The target is 8-oxo-dGTP diphosphatase from Bacillales.

Target sequence: MQRVTNCVLVKDGHVLLLKKPRRGWWVAPGGKMEQGESIREACVREYREETGVYLKKPQLKGVFTFVMKRGEEVVSEWMMFTFFAEHFDGENVLQCEEGELAWHPIEQIPTLPMAPGDYHIIDYVIKGTGIMYGTFTYTEEFELLSYRLDPS

Starting minibinder: NENEGENEESDEKRREVLRYLRKYLRKHGEDMSIQEIARFTKDYAKEKGFDDEEAYFIAFLMVREFQ

Structure prediction before any mutation:
């Protein structure tokens, strides 16, 4: 079972996001968990690698299953663990190999180009309490077919 | 130790596949649709011996990286 982590970092009403260079989509920085890591260790490592920032005590706020279908057949599943953080050390870079980093006002997030599922995840991570659970189902062309959220 | 050797070999193969895919897509990816990127990366990973679950996950990583 593959595992991916990301983190929504908030400071002074702003979120640090990564703009992908080809389509200009904004994402929360993160990446693949490696063998032997805890999900929090993977979150901190991937975030530092992409942004230069050292997250302090990121809190787990989302646990999601991603399902990829070919027709009615499930061909792949993986999990995403979404963290929330308000404290960090260091300074973010403005550019990394994967794109441009910028701080955005939280209220501007709905206007940013993003994958449809990411709007829901970021909104719940910032505003919700506890841990949000959910399942997102995609076609093999990465079109969102459906999602279920388990709100608390 | 047997599991350690298999894990290291599998990890090395995955890194090699990702390195090739990144190099290829950095050069050619702007001329490819999302569907073409997904299919190409999935097919390449399967050719290199990954099963469906891993191959589609690799496609997910590449599609997201090259957006």
């Amino acid at each position: 079972m593959q595992r991916v982590t990301n983190c929504v970092l908030v400071k002074d009403g702003h979120v640090l996001l990564l703009k992908k260079p080809r389509r200009g989509w904004w994402v929360a920085p993160g990446g693949k968990m490696e063998q032997g890591e805890s999900i929090r260790e993977a979150c901190v490592r991937e975030y530092r690698e992409e942004t230069g920032v050292y997250l302090k005590k990121p809190q787990l706020k989302g646990v999601f299953t991603f399902v990829m279908k070919r027709g009615e057949e499930v061909v792949s599943e993986w999990m995403m663990f979404t963290f929330f953080a308000e404290h960090f050390d260091g300074e973010n870079v403005l550019q990394c190999e994967e794109g441009e980093l910028a701080w955005h006002p939280i209220e501007q997030i709905p206007t940013l180009p993003m994958a449809p599922g990411d709007y829901h995840i970021i909104d719940y991570v910032i505003k919700g309490t506890g841990i949000m659970y959910g399942t997102f189902t995609y076609t093999e062309e990465f079109e969102l077919l459906s999602y279920r959220l388990d709100p608390s | 130790n047997e599991n350690e050797g298999e894990n290291e070999e599998s990890d090395e193969k995955r890194r090699e596949v990702l390195r090739y895919l990144r190099k290829y897509l950095r050069k050619h990816g702007e001329d490819m649709s999302i569907q073409e990127i997904a299919r190409f990366t999935k097919d390449y990973a399967k050719e290199k011996g990954f099963d469906d679950e891993e191959a589609y996950f690799i496609a997910f990583l590449m599609v997201r990286e090259f957006q």

All structures here are computed, and every effect on binding is a prediction rather than a measurement.

## Candidate 1: rearranging aromatics

The starting binder, our first template, receives p.Leu25Phe, p.Gly29Tyr, p.Phe60Leu and p.Phe66Val. Its Phe60 rests against target Trp78 and Phe142, while the other three border target Arg22. The candidate is predicted to bind much worse. It cannot be placed reliably on the target, and no single change can be blamed.

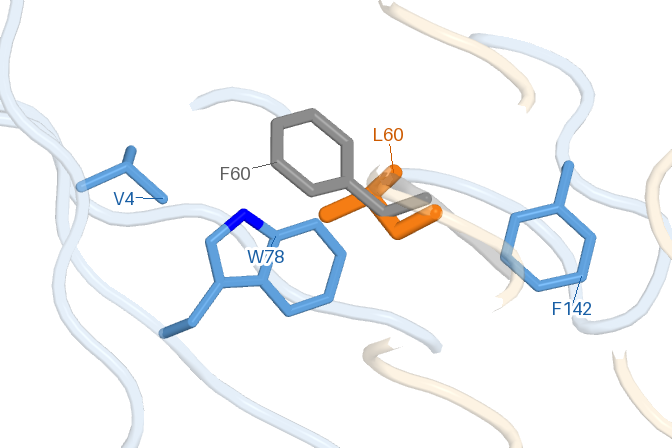
p.Phe60Leu, with the old side chain gray, the new one orange, and target Val4, Trp78 and Phe142 blue. Dashes in these pictures mark polar contacts in a single prediction; some don't hold up in repeat predictions, and the text doesn't count them.

## Candidate 2: smaller side chains

Next come p.Ala38Gly and p.Tyr56Ala. Binder Ala38 touches target Phe142; binder Tyr56 lies along target Met68, Val75 and Ser76 and hydrogen-bonds to Arg70 and Glu140. The predicted effect is negative. Both replacements only graze the target, and losing tyrosine's reach is the likely cost.

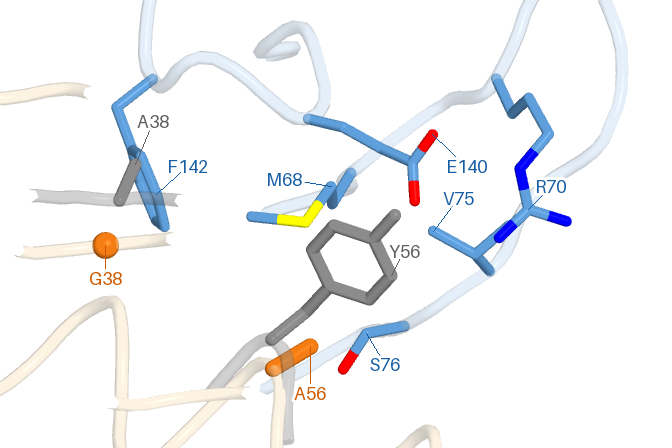
p.Tyr56Ala and p.Ala38Gly near target Met68, Glu140 and Phe142.

## Candidate 3: arginine to lysine

The changes p.Arg15Lys and p.Arg22Lys replace binder residues that lack steady target contacts. Predicted binding is essentially unchanged, and the template stays. The new Lys15 merely brushes target Glu34, consistent with swaps that preserve charge at the periphery.

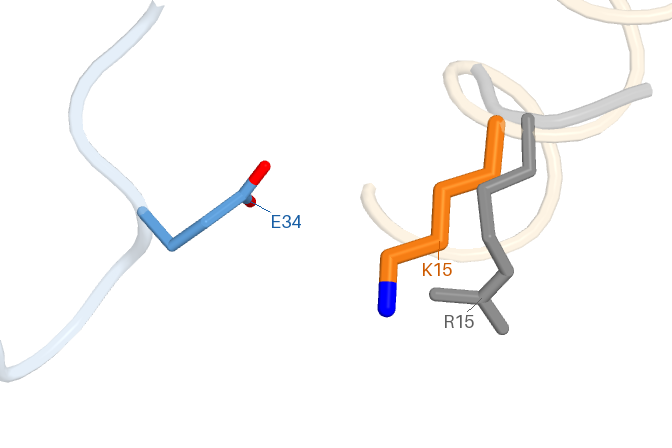
p.Arg15Lys near target Glu34.

## Candidate 4: position 57 and the tail

This candidate combines p.Gln35Asn, p.Phe57Leu, p.Arg64Ile and p.Gln67Trp. Binder Phe57 sits among target Gln2, Val4, Lys32 and Trp78; the others contact target Glu141 or the region around Lys20. The calculation strongly disfavors the set. No dependable complex emerges, leaving the cause unclear.

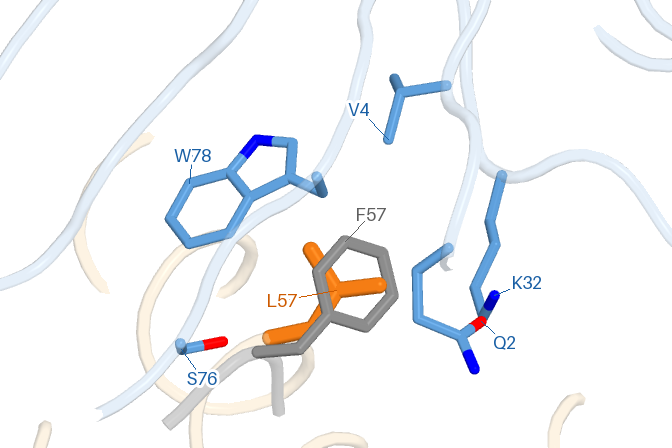
p.Phe57Leu among target Gln2, Val4, Lys32 and Trp78.

## Candidate 5: two glutamines

Here the changes are p.Gln35Lys and p.Gln67Tyr. Binder Gln35 touches target Glu141, while terminal Gln67 meets target Lys20 and Trp25 and bonds to the backbone of Arg22 and Arg23. The pair is predicted to weaken binding. Tyrosine loses the Lys20 contact and Arg22 bond, perhaps fitting that loop less comfortably.

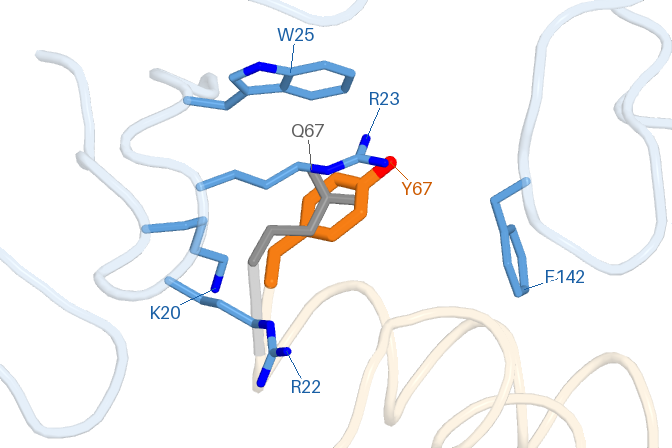
p.Gln67Tyr beside target Lys20, Arg22, Arg23 and Trp25.

## Candidate 6: a loop and helix 3

With p.Gly29Gln and p.Glu53Ser, the binder replaces a glycine skimming target Arg22 and a glutamate lying against target Ser76. The predicted effect is positive, and this becomes the template. Binder Gln29 now hydrogen-bonds to target Arg22, while Ser53 keeps a backbone bond with target Ser76. The new amide plausibly helps secure the target's loop, though neither change is tested alone.

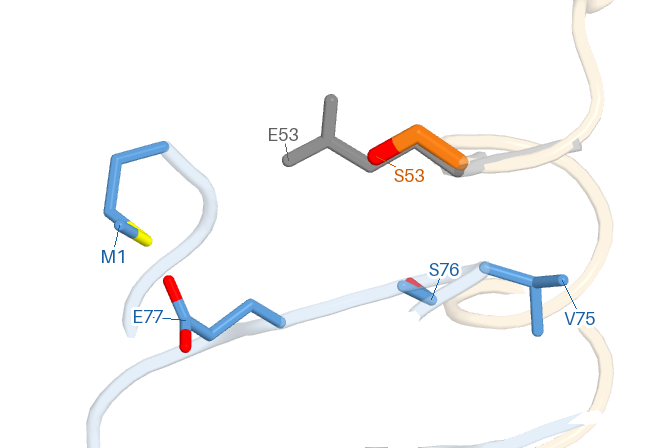
p.Glu53Ser near target Val75, Ser76 and Glu77.

## Candidate 7: two aspartates

The changes p.Tyr56Asp and p.Gln67Asp replace the binder's partners for target Arg70 and Glu140, and for target Lys20, Arg22 and Arg23, respectively. They are predicted to weaken binding greatly. Binder Asp67 gains a salt bridge to target Arg23, but Asp56 loses both of tyrosine's hydrogen bonds. A short acid probably suits the neighborhood of target Glu140 poorly.

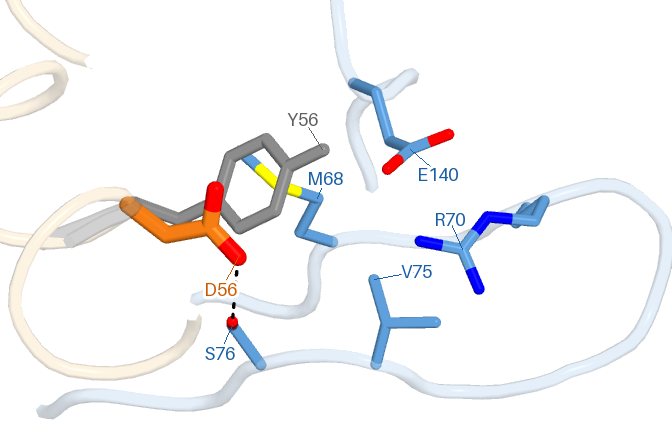
p.Tyr56Asp near target Met68, Arg70, Ser76 and Glu140.

## Candidate 8: glycine and tryptophan

Now p.Ala38Gly returns with p.Phe60Trp. Both old residues touch target Phe142, and the phenylalanine also meets target Val4 and Trp78. The calculation favors the pair, which joins the template. Binder Trp60 nestles against target Phe66 and Trp78, and binder Arg39 gains a salt bridge to target Glu141. The larger ring may fill this aromatic patch better, with glycine making room nearby.

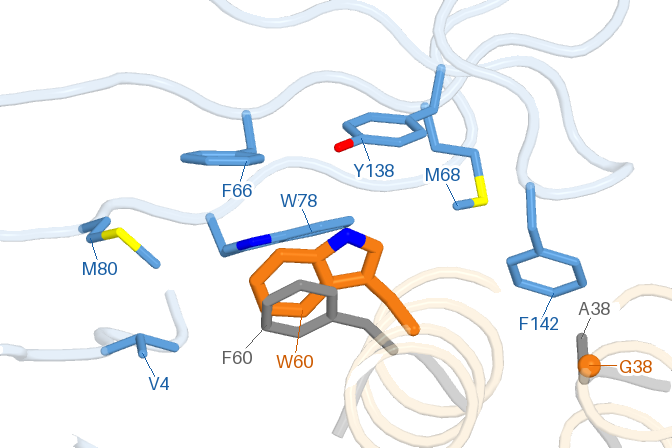
p.Phe60Trp and p.Ala38Gly among target Phe66, Trp78 and Phe142.

## Candidate 9: removing charges

Next are p.Arg26Val and p.Glu65Phe. Binder Arg26 forms a salt bridge with target Glu97, whereas binder Glu65 sits near the like-charged target Glu98. The predicted effect is neutral, so neither is kept. The new phenylalanine contacts both glutamates and the valine neither, so relieved repulsion may offset the lost bridge.

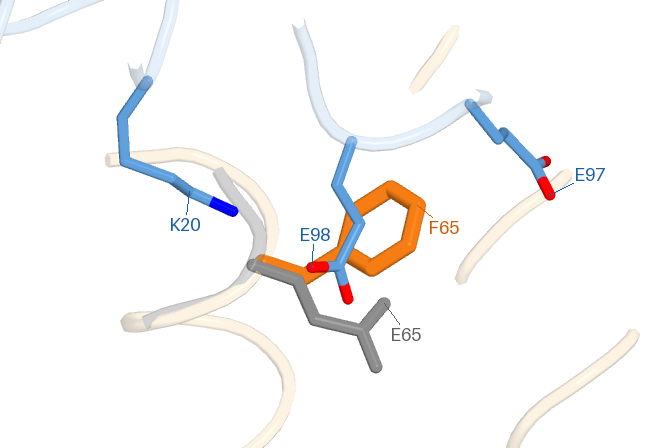
p.Glu65Phe beside target Lys20, Glu97 and Glu98.

## Candidate 10: four polar residues

This set comprises p.Asn7Ala, p.Arg14Met, p.Glu54Asn and p.Tyr56Val. The old residues' target partners include Gln35, Lys32, Gln2 and Glu140, respectively. It is predicted to bind worse. Binder Val56 still touches target Met68 but cannot hydrogen-bond to Arg70 or Glu140, one plausible cost among several.

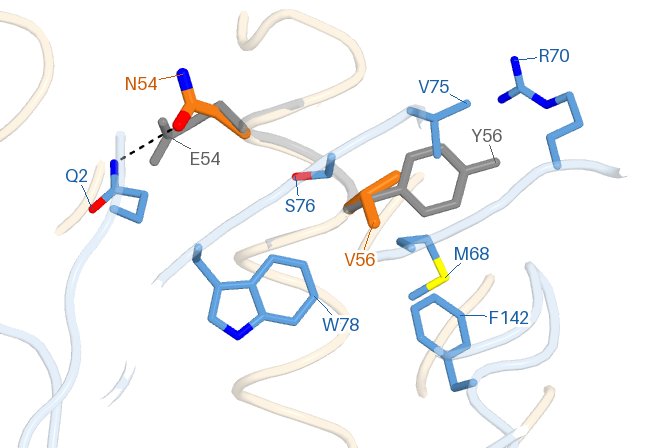
p.Tyr56Val and p.Glu54Asn near target Gln2, Met68 and Arg70.

## Candidate 11: adding bulk

The changes p.Asn7Gln and p.Gly38Val enlarge one residue touching target Gln35 and another just reaching target Phe142. The predicted effect is strongly negative. Valine now presses against Phe142, while several contacts elsewhere disappear. A branched side chain here may shift the whole binder, so an added contact need not help.

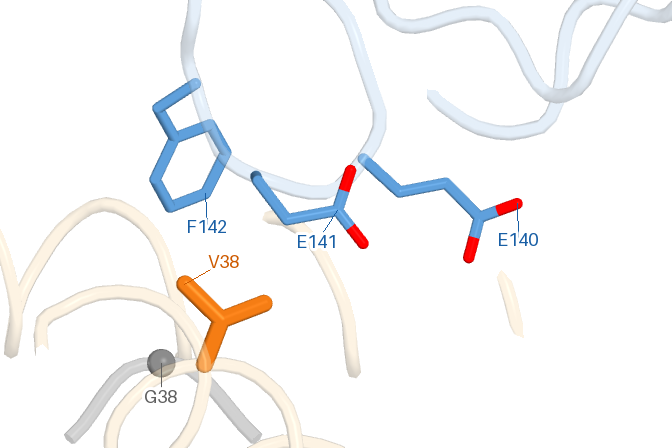
p.Gly38Val beside target Glu140, Glu141 and Phe142.

## Candidate 12: shorter polar residues

Here p.Asn7Ser accompanies p.Glu54Asn. Binder Asn7 touches target Gln35, and binder Glu54 both lies against and hydrogen-bonds to target Gln2. The calculation disfavors the pair. Asparagine keeps the bond but loses the packing, and serine hardly reaches Gln35, suggesting that length matters at one or both sites.

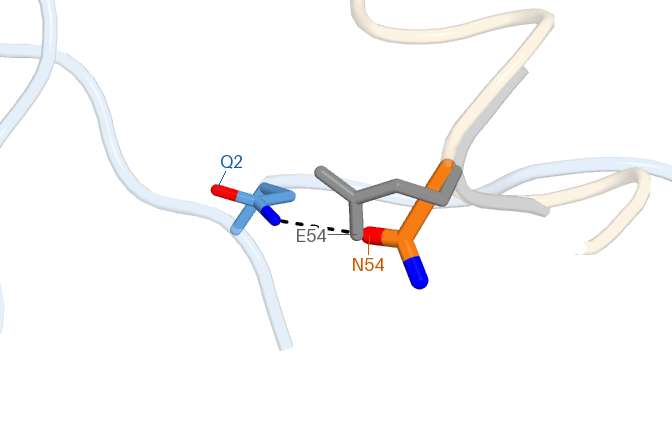
p.Glu54Asn beside target Gln2.

## Candidate 13: salt bridges and packing

The changes are p.Arg26Met, p.Asp52Gly, p.Phe57Ala and p.Ala59Thr. The first two original residues pair with target Glu97 and Arg70; the others contact the target's Trp78 patch and Phe142. Binding is predicted to weaken sharply. No reliable placement is found, though removing two salt bridges and a well-surrounded ring is plausibly costly.

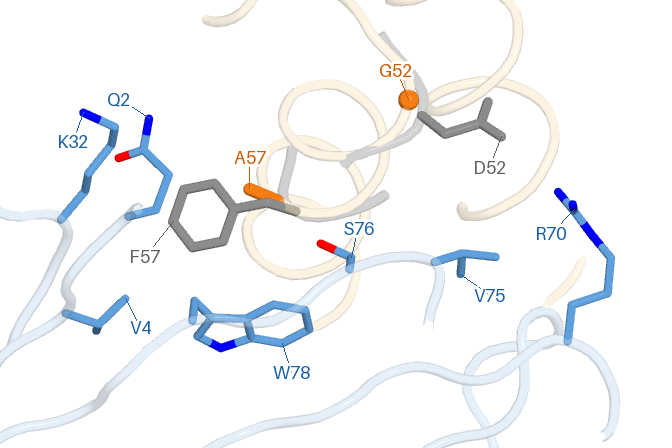
p.Phe57Ala and p.Asp52Gly, overlaid on the template's pose, near target Val4, Arg70 and Trp78.

## Candidate 14: valine at 56

This time p.Tyr56Val comes with only p.Glu4Asp. Binder Glu4 has no steady partner, while Tyr56 bonds to target Arg70 and Glu140. The candidate is predicted to bind far worse. Valine loses those bonds and the contacts with target Val75 and Phe142. Since binder Asp4 also lacks a partner, position 56 is the likely cause.

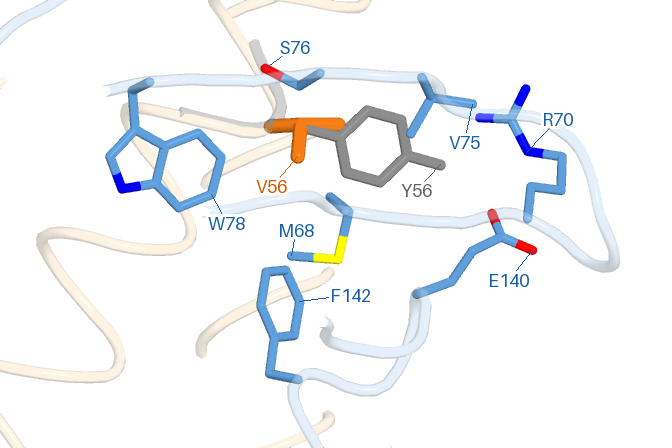
p.Tyr56Val near target Arg70, Val75, Glu140 and Phe142.

## Candidate 15: mostly helix 3

This candidate carries p.Arg26Lys, p.Tyr56Met, p.Ala59Leu and p.Leu61Ile, at sites contacting target Glu97, Glu140, Phe142 and Lys32, respectively. It is heavily disfavored by the calculation. Without a trustworthy complex, reasons are guesses: methionine lacks tyrosine's hydrogen-bond donor, and leucine may crowd Phe142.

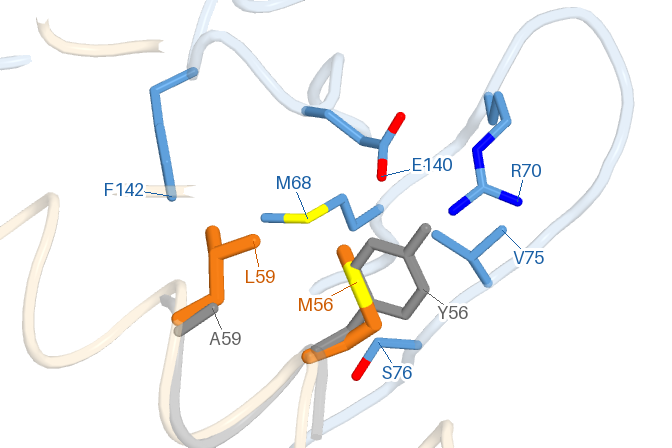
p.Tyr56Met and p.Ala59Leu near target Met68, Glu140 and Phe142.

## Candidate 16: two nonpolar residues

Next come p.Met32Ile and p.Leu61Glu. Binder Met32 makes a backbone hydrogen bond with target Arg22, and binder Leu61 leans on target Lys32. The predicted effect is negative. Isoleucine keeps its bond, but binder Gln29 loses its bonds to Arg22, and glutamate scarcely meets Lys32. That lysine may serve better as a nonpolar surface than as a charge partner here.

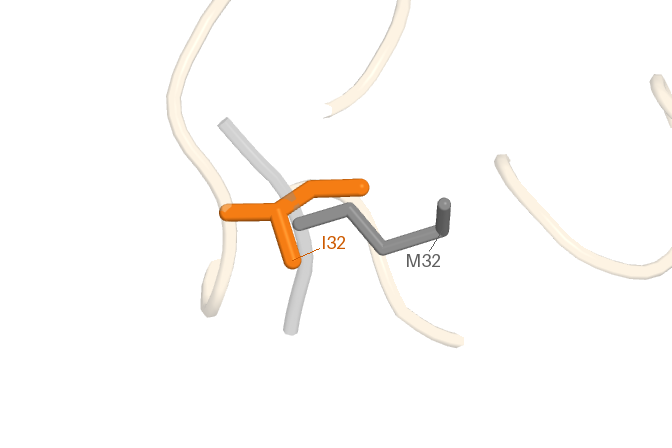
p.Met32Ile, with no target residue close enough to draw.

## Candidate 17: one carbon shorter

The changes p.Ile34Val and p.Glu54Asp trim residues resting against target Arg22 and Gln2, respectively. Together they are predicted to weaken binding. Aspartate retains the hydrogen bond to Gln2, but both sites lose close packing, probably for lack of reach.

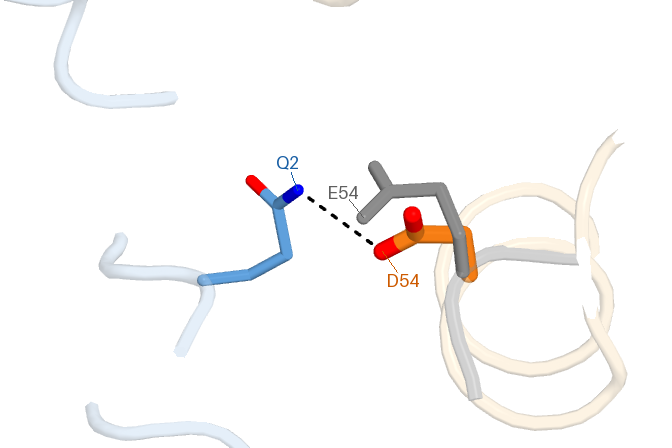
p.Glu54Asp beside target Gln2.

## Candidate 18: serine and glutamine

Now p.Asn7Ser pairs with p.Arg64Gln. Binder Asn7 contacts target Gln35, while Arg64 only skims target Lys20 and Met80. The candidate is predicted to bind better and becomes the template. Binder Gln64 gains a backbone hydrogen bond with target Lys20, and Trp60 reaches target Val4. Because the serine contributes little contact, glutamine seems the likelier contributor.

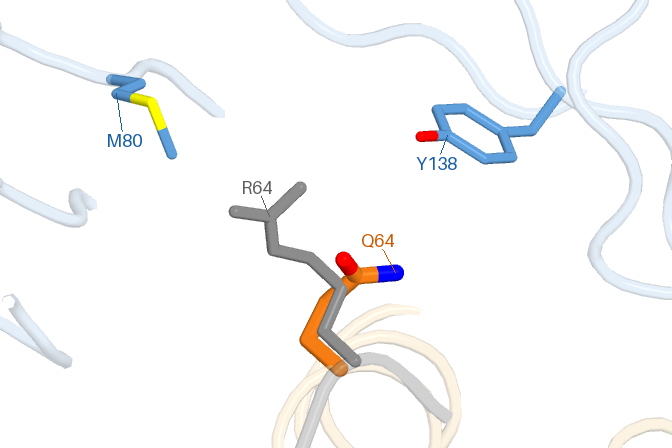
p.Arg64Gln near target Met80 and Tyr138.

## Candidate 19: across three helices

The changes are p.Arg15Lys, p.Ile34Leu, p.Tyr56Arg and p.Ala59Gly. Binder Arg15 brushes target Glu34; the other residues' target partners include Arg22, Glu140 and Phe142, respectively. The calculation favors the set, and all four are kept.

Binder Arg56 stretches along target Met68, Val75 and Ser76 and forms a salt bridge with Glu140, despite the nearby positive Arg70. Like tyrosine, it offers length and a hydrogen-bond donor, which may distinguish it from alanine, aspartate, valine and methionine. Binder Lys15 also pairs with target Glu34, Leu34 adds contact with target Arg23, and Gly59 only grazes target Phe142, so credit cannot be assigned.

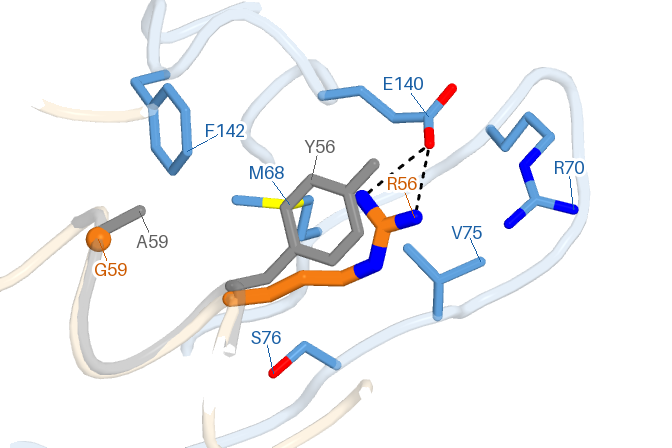
p.Tyr56Arg and p.Ala59Gly near target Met68, Arg70, Glu140 and Phe142.

## What the predictions favor

Candidate 19 is the best design overall, with a confidently modeled interface and far better predicted binding than the start.

Final sequence: NENEGESEESDEKRKEVLRYLRKYLRKHQEDMSLQEIGRFTKDYAKEKGFDDSEARFIGWLMVQEFQ

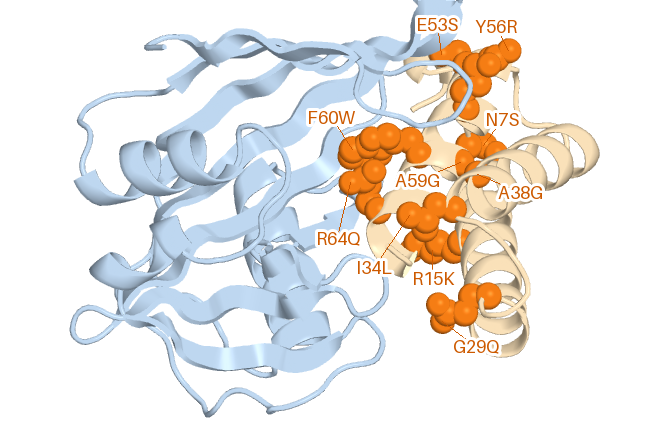
The final complex, with the target pale blue, the binder pale orange, and side chains that differ from the start as orange spheres.

The predictions favor an interface centered on the binder's third helix. Aromatics at 57 and 60 cover the patch around target Val4 and Trp78, with tryptophan at 60 extending to target Phe66 and Tyr138. Position 56 suits a long side chain that can bond to target Glu140. Glutamate at 54 faces target Gln2, and leucine at 61 lies against target Lys32.

Around that core, the favored binder holds the target's Lys20 to Arg23 stretch with Gln29, Met32, Leu34, Gln64 and Gln67, often through backbone hydrogen bonds. Its positive residues at 15, 26 and 39 pair with target Glu34, Glu97 and Glu141.

Every candidate combines changes, so these preferences remain inferences. The predictions argue against bulk at binder positions 38 and 59 beside target Phe142, short side chains at 54 and 56, an acid at 61, and losing the rings at 57 and 60.